# Editing an antibody against a transport-associated OB type 2 domain-containing protein

The starting design is an antibody Fv that meets its target, a transport-associated OB type 2 domain-containing protein, with loops from both VH and VL. All structures and outcomes here are computed predictions, and real binding may differ.

Target: MFLPGERRGDELRTLLGAGTARAGDSGDGPVDVLLRPDDVTLAADGDTNAAVEWSRYEGGTRLYAARLDDGPLLKVRTNHETHLAPGERVSARITAGHPLAAFPRESA

Starting design: VH: EVQLVESGGGLVQPGGSLRLSCAASGFTSILYRDTWVRQAPGKGLEWVSYITLLYGLIYYADSVKGRFTISRDNSKNTLYLQMNSLRAEDTAVYYCARGDYNIGKTSFAVWGQGTLVTVSS VL: DIQMTQSPSSLSASVGDRVTITCQASQDTKSPANWYQQKPGKAPKLLIYDTNKLHTGVPSRFSGSGSGTDFTFTISSLQPEDIATYYCQQRFEPIFTFGQGTKVEIK

The predicted pose of the binder on its target:
Amino acid sequence: MFLPGERRGDELRTLLGAGTARAGDSGDGPVDVLLRPDDVTLAADGDTNAAVEWSRYEGGTRLYAARLDDGPLLKVRTNHETHLAPGERVSARITAGHPLAAFPRESA
Amino acid sequence: EVQLVESGGGLVQPGGSLRLSCAASGFTSILYRDTWVRQAPGKGLEWVSYITLLYGLIYYADSVKGRFTISRDNSKNTLYLQMNSLRAEDTAVYYCARGDYNIGKTSFAVWGQGTLVTVSS
Amino acid sequence: DIQMTQSPSSLSASVGDRVTITCQASQDTKSPANWYQQKPGKAPKLLIYDTNKLHTGVPSRFSGSGSGTDFTFTISSLQPEDIATYYCQQRFEPIFTFGQGTKVEIK
């Protein structure tokens, strides 16, 4: 999915917090950040920013749908050991081990 | 540099209507929500409503739901509050405030000067 | 309803004193606390966000701490310009709630 954000140098700022920008995709300013389900993690700890809506089993992993506060429905892939219930408040964070693709977006 | 300026306050009779405006200037971020917060004379701060830029999400305090409507004109960078069916308890200074998601997800980083609404016979 | 209760409602202290204001939420909202300063006739000004982070341009004598339902705001050495009413605030998705305020005076 694409999540709106802002690029400043190598830093991306989004509703999910900070991430690292891939070189060459954009300059500074408004961007659309490409996030895959494996780029985000959910935890039931800390200050929460989302709520679980549903999940489903997908061949050895579980796909969660979590509604980000003030934001979109996120798809997050986890291992089978994660057990989060619908309605549960969670902390969603960018945890990608790689720079994220971020493409220029036109300002509103 | 950044600025919010409210306008449109005044004296109105119970059951009347009033439209508040908040003009924004100097902002560069797209990660924000615009908010109305009010303060009755001699009282504390009370959240009224907010609208987000990116997704246009709108929420109201229960005390104003169904009577007040928040909106934005993005081309004018202006926030509005349409207040209908006004009651004496709506008498307050109305502030607009901007929450910048880069300065926490729950704070109000920038405030206007406020505009007074008086609902009185 | 989530309510936030500040203590004390008012206080009077001398220049240089350490001032502590507490804020207690009626439930654990899993949300950070924010703190504002409001001088008479002026809009509120953000001092502390995300419980313990100093907003840009705010003097380092201001600090915040806490978790769960209990939050604390501290002025390490009260200055004459710190005369104001202070508010705590949290978000309980999707609404926002402010404490009732604490008036701080010099004397």
């Amino acid at each position: 999915m694409f999540l709106p954000g802002e690029r400043r140098g190598d830093e991306l700022r989004t509703l999910l917090g900070a991430g690292t920008a891939r070189a060459g995709d954009s300059g500074d300013g408004p961007v659309d950040v490409l996030l895959r389900p494996d780029d985000v993690t959910l935890a039931a700890d800390g200050d929460t920013n989302a709520a679980v809506e549903w999940s489903r089993y997908e061949g050895g992993t579980r796909l969660y749908a979590a509604r980000l506060d003030d934001g979109p429905l996120l798809k997050v892939r986890t291992n089978h050991e994660t057990h989060l219930a619908p309605g549960e408040r969670v902390s969603a964070r960018i945890t990608a081990g790689h720079p994220l693709a971020a493409f220029p977006r036109e300002s509103a | 540099e950044v600025q919010l300026v409210e306008s449109g306050g005044g004296l109105v009779q119970p059951g009347g209507s009033l439209r508040l405006s908040c003009a924004a200037s100097g902002f560069t971020s797209i990660l924000y929500r615009d908010t109305w917060v009010r303060q009755a004379p001699g009282k504390g701060l009370e959240w009224v409503s907010y609208i987000t830029l990116l997704y246009g999400l709108i929420y109201y305090a229960d005390s104003v739901k169904g009577r007040f409507t928040i909106s934005r004109d993005n081309s004018k960078n202006t926030l509005y509050l349409q207040m209908n069916s006004l009651r004496a308890e709506d008498t307050a200074v109305y502030y607009c405030a901007r929450g910048d998601y880069n300065i926490g997800k729950t704070s109000f980083a920038v405030w206007g000067q406020g505009t007074l609404v008086t609902v009185s016979s | 309803d989530i309510q936030m209760t500040q203590s004390p409602s008012s206080l009077s202290a001398s220049v240089g004193d350490r001032v502590t204001i507490t804020c207690q939420a009626s439930q654990d909202t899993k949300s950070p606390a924010n703190w504002y300063q409001q001088k008479p006739g002026k809009a509120p000004k953000l001092l502390i966000y995300d419980t313990n982070k100093l907003h840009t341009g705010v003097p380092s004598r201001f600090s915040g701490s806490g978790s769960g339902t209990d939050f604390t705001f501290t002025i390490s050495s009260l200055q004459p310009e710190d005369i104001a009413t202070y508010y705590c605030q949290q978000r309980f998705e999707p609404i926002f709630t402010f404490g009732q305020g604490t008036k701080v005076e010099i004397k």

Numbering is sequential along each chain. Binder residues are marked VH or VL, and unmarked residues are the target's.

VH S29, I30 and L31 lie around E6, while VH L54 and Y55 rest on P4. The loop residue D70 takes hydrogen bonds from VH Y50 and Y101 and a salt bridge from VL R91. VL K30 pairs backbones with T48. Each variant is compared with the template, the best design so far.

## 1. Proline and histidine

What happens with VH L31P and L57H?

The variant comes out far behind in the prediction, with no reliable pose. In the template, VH L31 lies against E6, R13 and T14, and VH L57 against D70. Proline may distort CDR-H1, but either edit could be responsible.

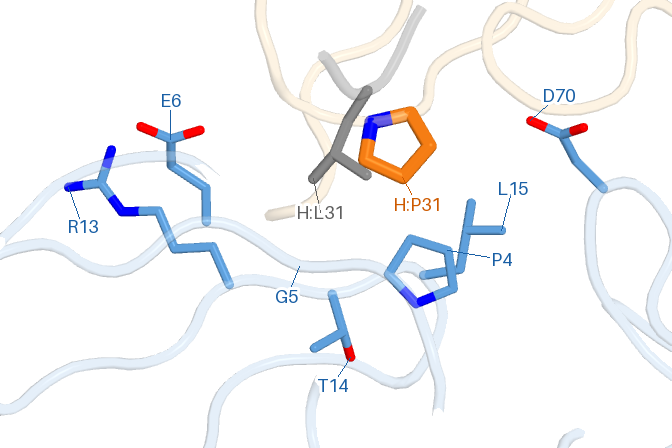
VH L31P near E6, R13 and T14, with the old side chain gray, the new one orange and target residues blue. Throughout, dashed lines are the polar contacts of just the one model drawn; the text counts only contacts that most of the models share.

## 2. Moving a positive charge

How does VH I30K with VL R91Y fare?

The pair is expected to hurt greatly, and the binder finds no convincing placement. Lysine replaces a hydrophobic side chain that rests on E6 and P30, while tyrosine cannot keep VL R91's salt bridge to D70. Either change could matter.

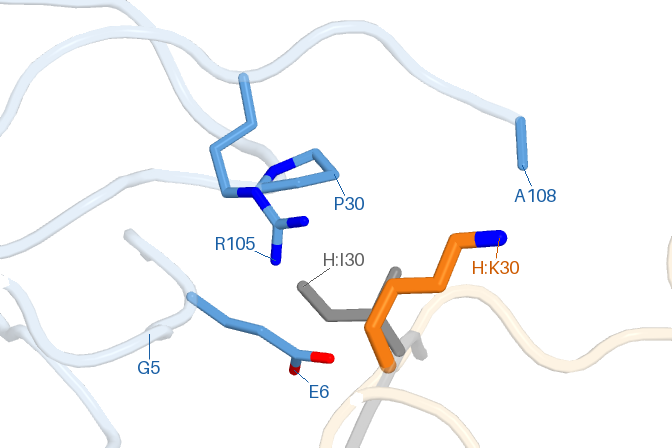
VH I30K beside E6 and P30.

## 3. Less polar, less bulky

What do VH R33V, L54V and Y55F do?

They fall far behind in the prediction, leaving the pose uncertain. VH R33 only grazes D70, though its charge suits that acid. Shortening VH L54 and removing VH Y55's hydroxyl might disturb their fit around P4, G71 and P72.

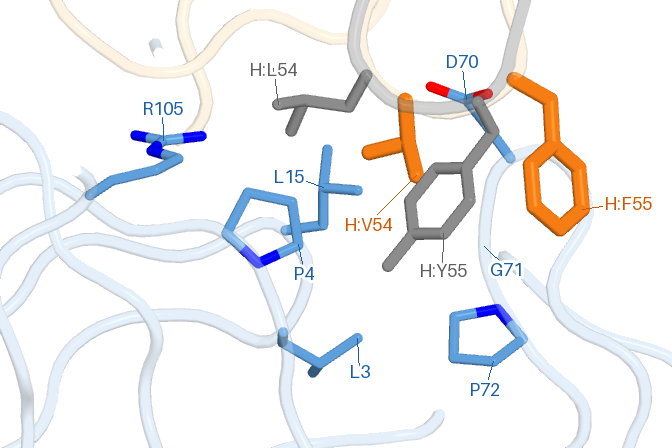
VH Y55F and L54V near P4, G71 and P72.

## 4. Glutamines and a tyrosine

Do VH T28Q, VH L31Q and VL K30Y help?

They are expected to hurt badly, and no dependable pose emerges. VH T28 scarcely reaches E6, whereas VH L31 and VL K30 sit firmly against the target. Polar glutamine may suit leucine's site poorly, and tyrosine may disturb the pairing with T48.

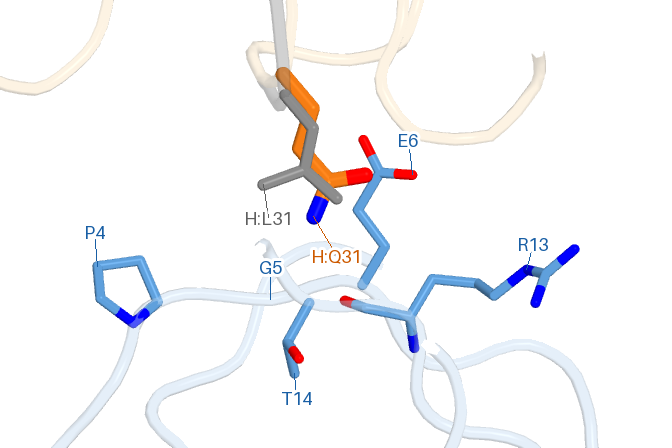
VH L31Q, laid onto the template's pose, near E6, R13 and T14.

## 5. Larger side chains

What follows from VH T28I, VH L31F and VL P32K?

The prediction puts this variant far behind. VH F31 extends leucine's reach to G5 and L15, VH I28 still just brushes E6, and VL K32 stays against D47. However, VH I30 leaves P30, and VL K30 loses its backbone pairing with T48. Removing the proline may loosen CDR-L1.

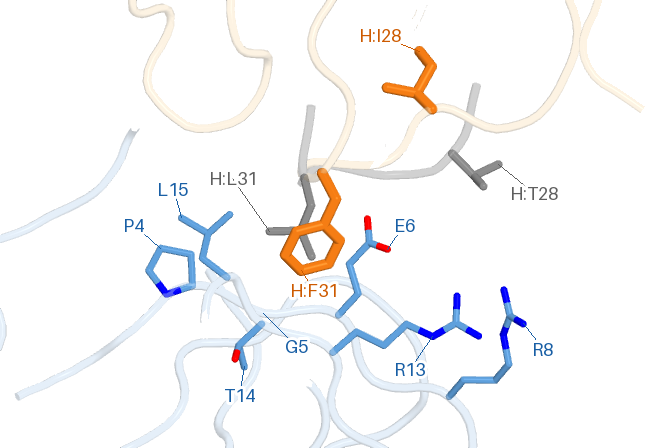
VH L31F and T28I near G5, E6, R13 and L15.

## 6. Phenylalanine and serine

How do VH L31F and K105S compare with the template?

They come out behind in the prediction. Where lysine hardly reached the target, VH S105 hydrogen-bonds to D69 and the T48 backbone. But the pose shifts: VH F31 gains G5 and L15 while leaving E6, and VH S29 loses its hydrogen bond to E6. Those losses may outweigh the gains.

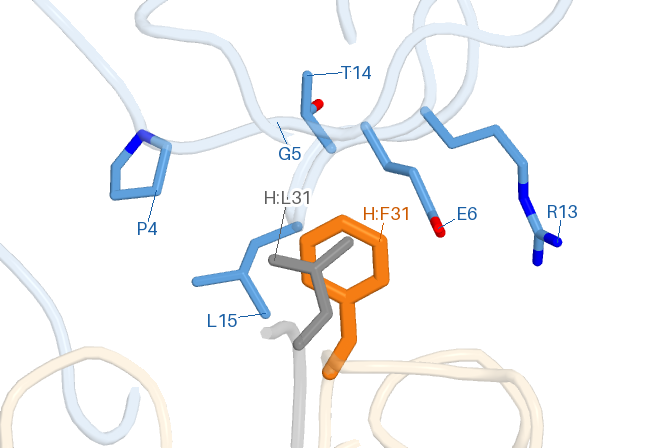
VH L31F among G5, E6, R13 and L15.

## 7. Tyrosine and glycine

What about VH K105Y with VL E93G?

This pair is expected to help, and both edits enter the template. Replacing the loosely engaged lysine, VH Y105 nestles against L15, N49, L68 and D69 and hydrogen-bonds to the L15 backbone. Glycine removes a negative charge from beside D69 and D70. Better packing and less repulsion are both plausible causes.

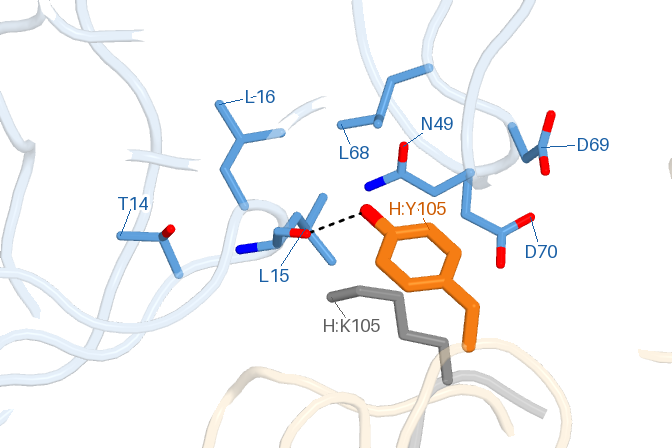
VH K105Y against L15, N49, L68 and D69.

## 8. Leucine, glycine and aspartate

Where do VH I30L, L57G and Y105D leave the design?

It lands behind in the prediction. VH L30 keeps the backbone bond to E6, but VH G57 gives up contact with D70. VH D105 forms a salt bridge with R93, which apparently does not repay the loss of tyrosine's packing and its bond to L15.

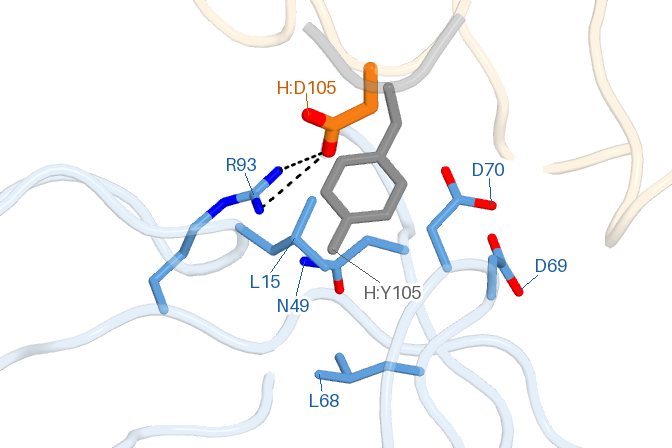
VH Y105D with L15, N49, D69 and R93.

## 9. At the rim

Do VH L53Y and VL S31T matter?

They come out ahead in the prediction and are carried forward. Neither old residue touched the target steadily. Now VH Y53 brushes A108, VL T31 brushes T48, and VH S29 settles against E6. Such light contacts do not clearly explain the gain.

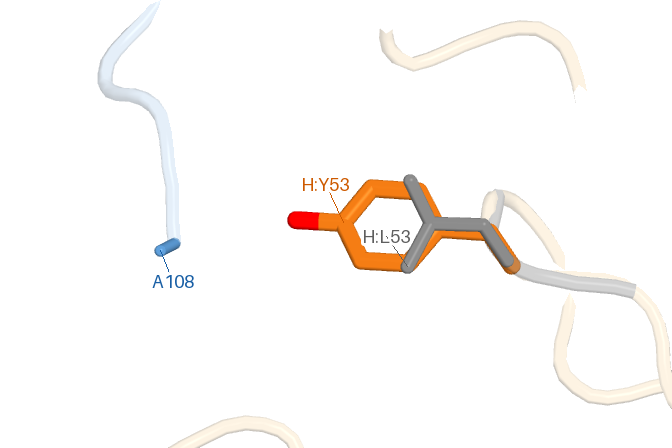
VH L53Y beside A108.

## 10. Methionine, leucine and arginine

What is the effect of VH Y55M, VH Y105L and VL T31R?

They are expected to hurt severely. VH M55 keeps tyrosine's neighbors, P4, G71 and P72. VL R31 gains salt bridges to D47 and D69 but approaches the positive R89. VH L105 loses the bond to L15 and retains only faint contact, a plausible cost.

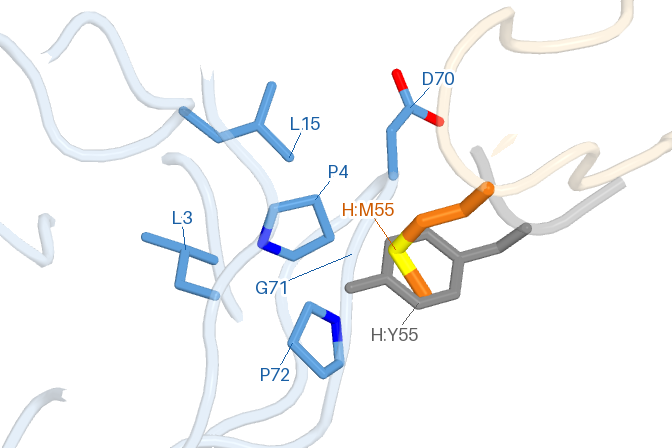
VH Y55M against P4, G71 and P72.

## 11. A ring and two charges

How do VH L31F, VL K30R and VL G93E fare?

This variant trails far behind in the prediction. VH F31 loses T14, and VL R30 bonds to the R89 backbone but no longer to T48. VL E93 again puts negative charge beside D69 and D70, and VH Y50's bond to D70 disappears. Repulsion and lost hydrogen bonds may both contribute.

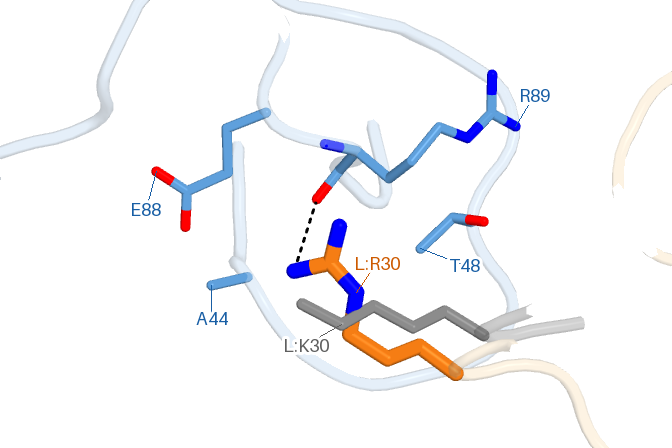
VL K30R near T48 and R89.

## 12. Serine, arginine and tyrosine

What comes of VH L31S, Y50R and L54Y?

They are expected to hurt greatly. VH Y54 stays on P4, but the pose shifts and VH S31 loses leucine's contacts with R13, T14 and L15. VH R50 fails to engage D70 as tyrosine did, suggesting that opposite charge alone is not enough there.

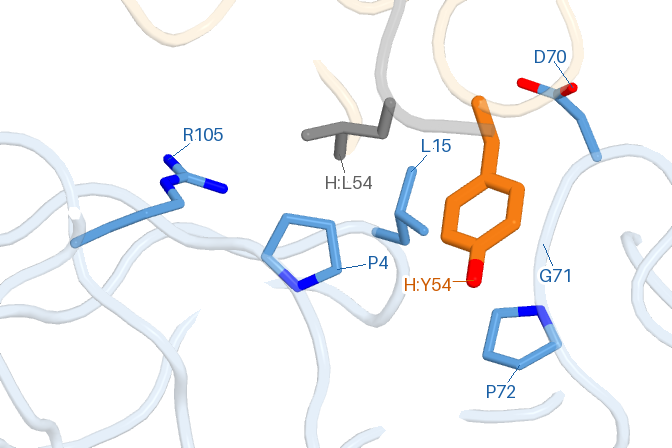
VH L54Y near P4, L15 and P72.

## 13. Proline, serine and phenylalanine

What do VH R33P, Y50S and Y105F bring?

The prediction places them far behind. Neither VH P33 nor VH S50 reaches D70, and VH Y101 loses its bond there too. VH F105 still touches L15 but leaves N49 and, lacking a hydroxyl, no longer bonds to the L15 backbone. The lost hydrogen bonds probably matter.

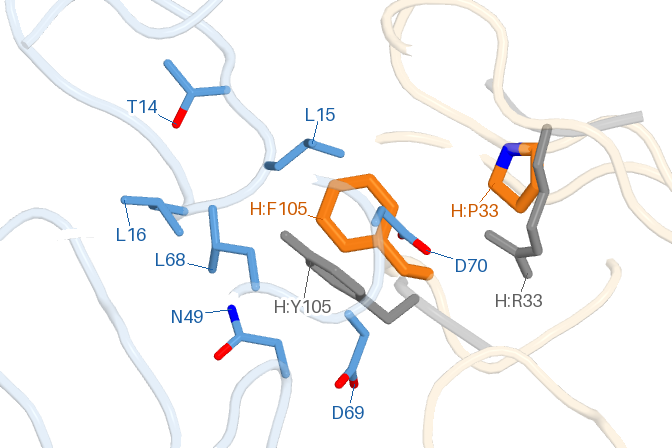
VH Y105F and R33P with L15, N49 and D70.

## 14. Lysine, phenylalanine and glycine

Can VH L31K, VH L57F and VL D50G improve the template?

They come out far behind in the prediction, without a trustworthy pose. Glycine removes an acid near D47, but lysine brings positive charge toward R13, and phenylalanine may crowd D70. The effects cannot be separated.

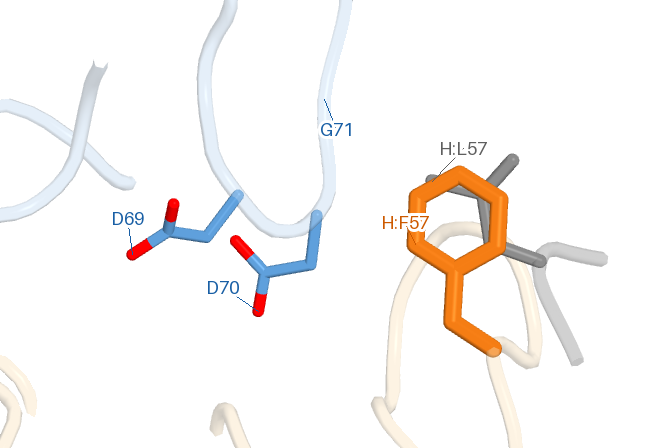
VH L57F beside D69, D70 and G71.

## 15. The third loops

What changes with VH T106S, VL F92Y and VL P94T?

Together they are expected to help, and the template takes all three. None of the old residues had steady target contact. VL T94 now rests on D69 and VH S106 grazes D47, while VL Y92 stays clear. VH Y59 gains a bond to the D69 backbone, though VL R91 loses its salt bridge to D70. Replacing proline may let CDR-L3 settle differently.

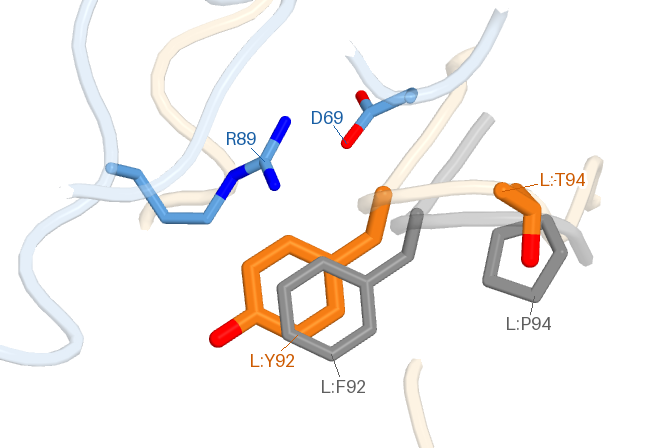
VL P94T and F92Y near D69 and R89.

## 16. A pair of glutamines

What results from VH R33Q and Y101Q?

The variant finishes far behind in the prediction. VH Q33, like arginine, only skims D70. VH Q101 loses tyrosine's packing on L15 and D70 and its hydrogen bond to D70, and VH Y105 loses its bond to L15. The ring may support its neighbors as well.

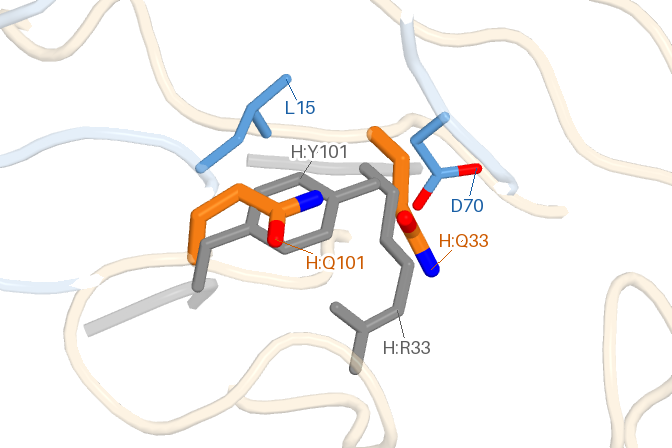
VH Y101Q and R33Q near L15 and D70.

## What this target wants

The best design comes from variant 15 and is far ahead of the start in the prediction, with a confidently modelled interface. It carries VH L53Y, K105Y and T106S, and VL S31T, F92Y, E93G and P94T.

Final design: VH: EVQLVESGGGLVQPGGSLRLSCAASGFTSILYRDTWVRQAPGKGLEWVSYITYLYGLIYYADSVKGRFTISRDNSKNTLYLQMNSLRAEDTAVYYCARGDYNIGYSSFAVWGQGTLVTVSS VL: DIQMTQSPSSLSASVGDRVTITCQASQDTKTPANWYQQKPGKAPKLLIYDTNKLHTGVPSRFSGSGSGTDFTFTISSLQPEDIATYYCQQRYGTIFTFGQGTKVEIK

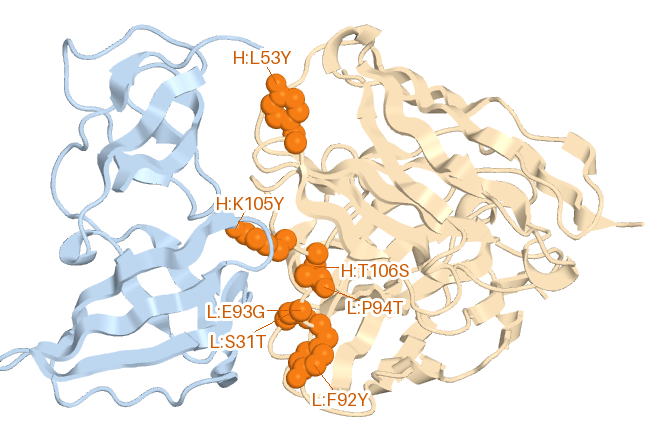
The final complex, with the target pale blue, the binder pale orange and the changed side chains as orange spheres.

No edit was tested alone, so advice for individual positions is inferred. The predictions favor tyrosines at VH 50, 101 and 105, combining ring packing with hydrogen bonds to D70 or the L15 backbone. They favor aliphatic VH I30, L31, L54 and L57, along with aromatic VH Y55, covering P4, E6, R13, T14 and the stretch from D70 to P72. In VL, they favor K30 paired with T48, P32 against D47, positive R91 bridging to D69, and small, uncharged residues at 93 and 94.

The predictions argue against an acid beside D69 and D70, against replacing VH L31, and against trading the central tyrosines for new charges. Added salt bridges do not rescue the variants that give up tyrosine's packing and hydrogen bonding.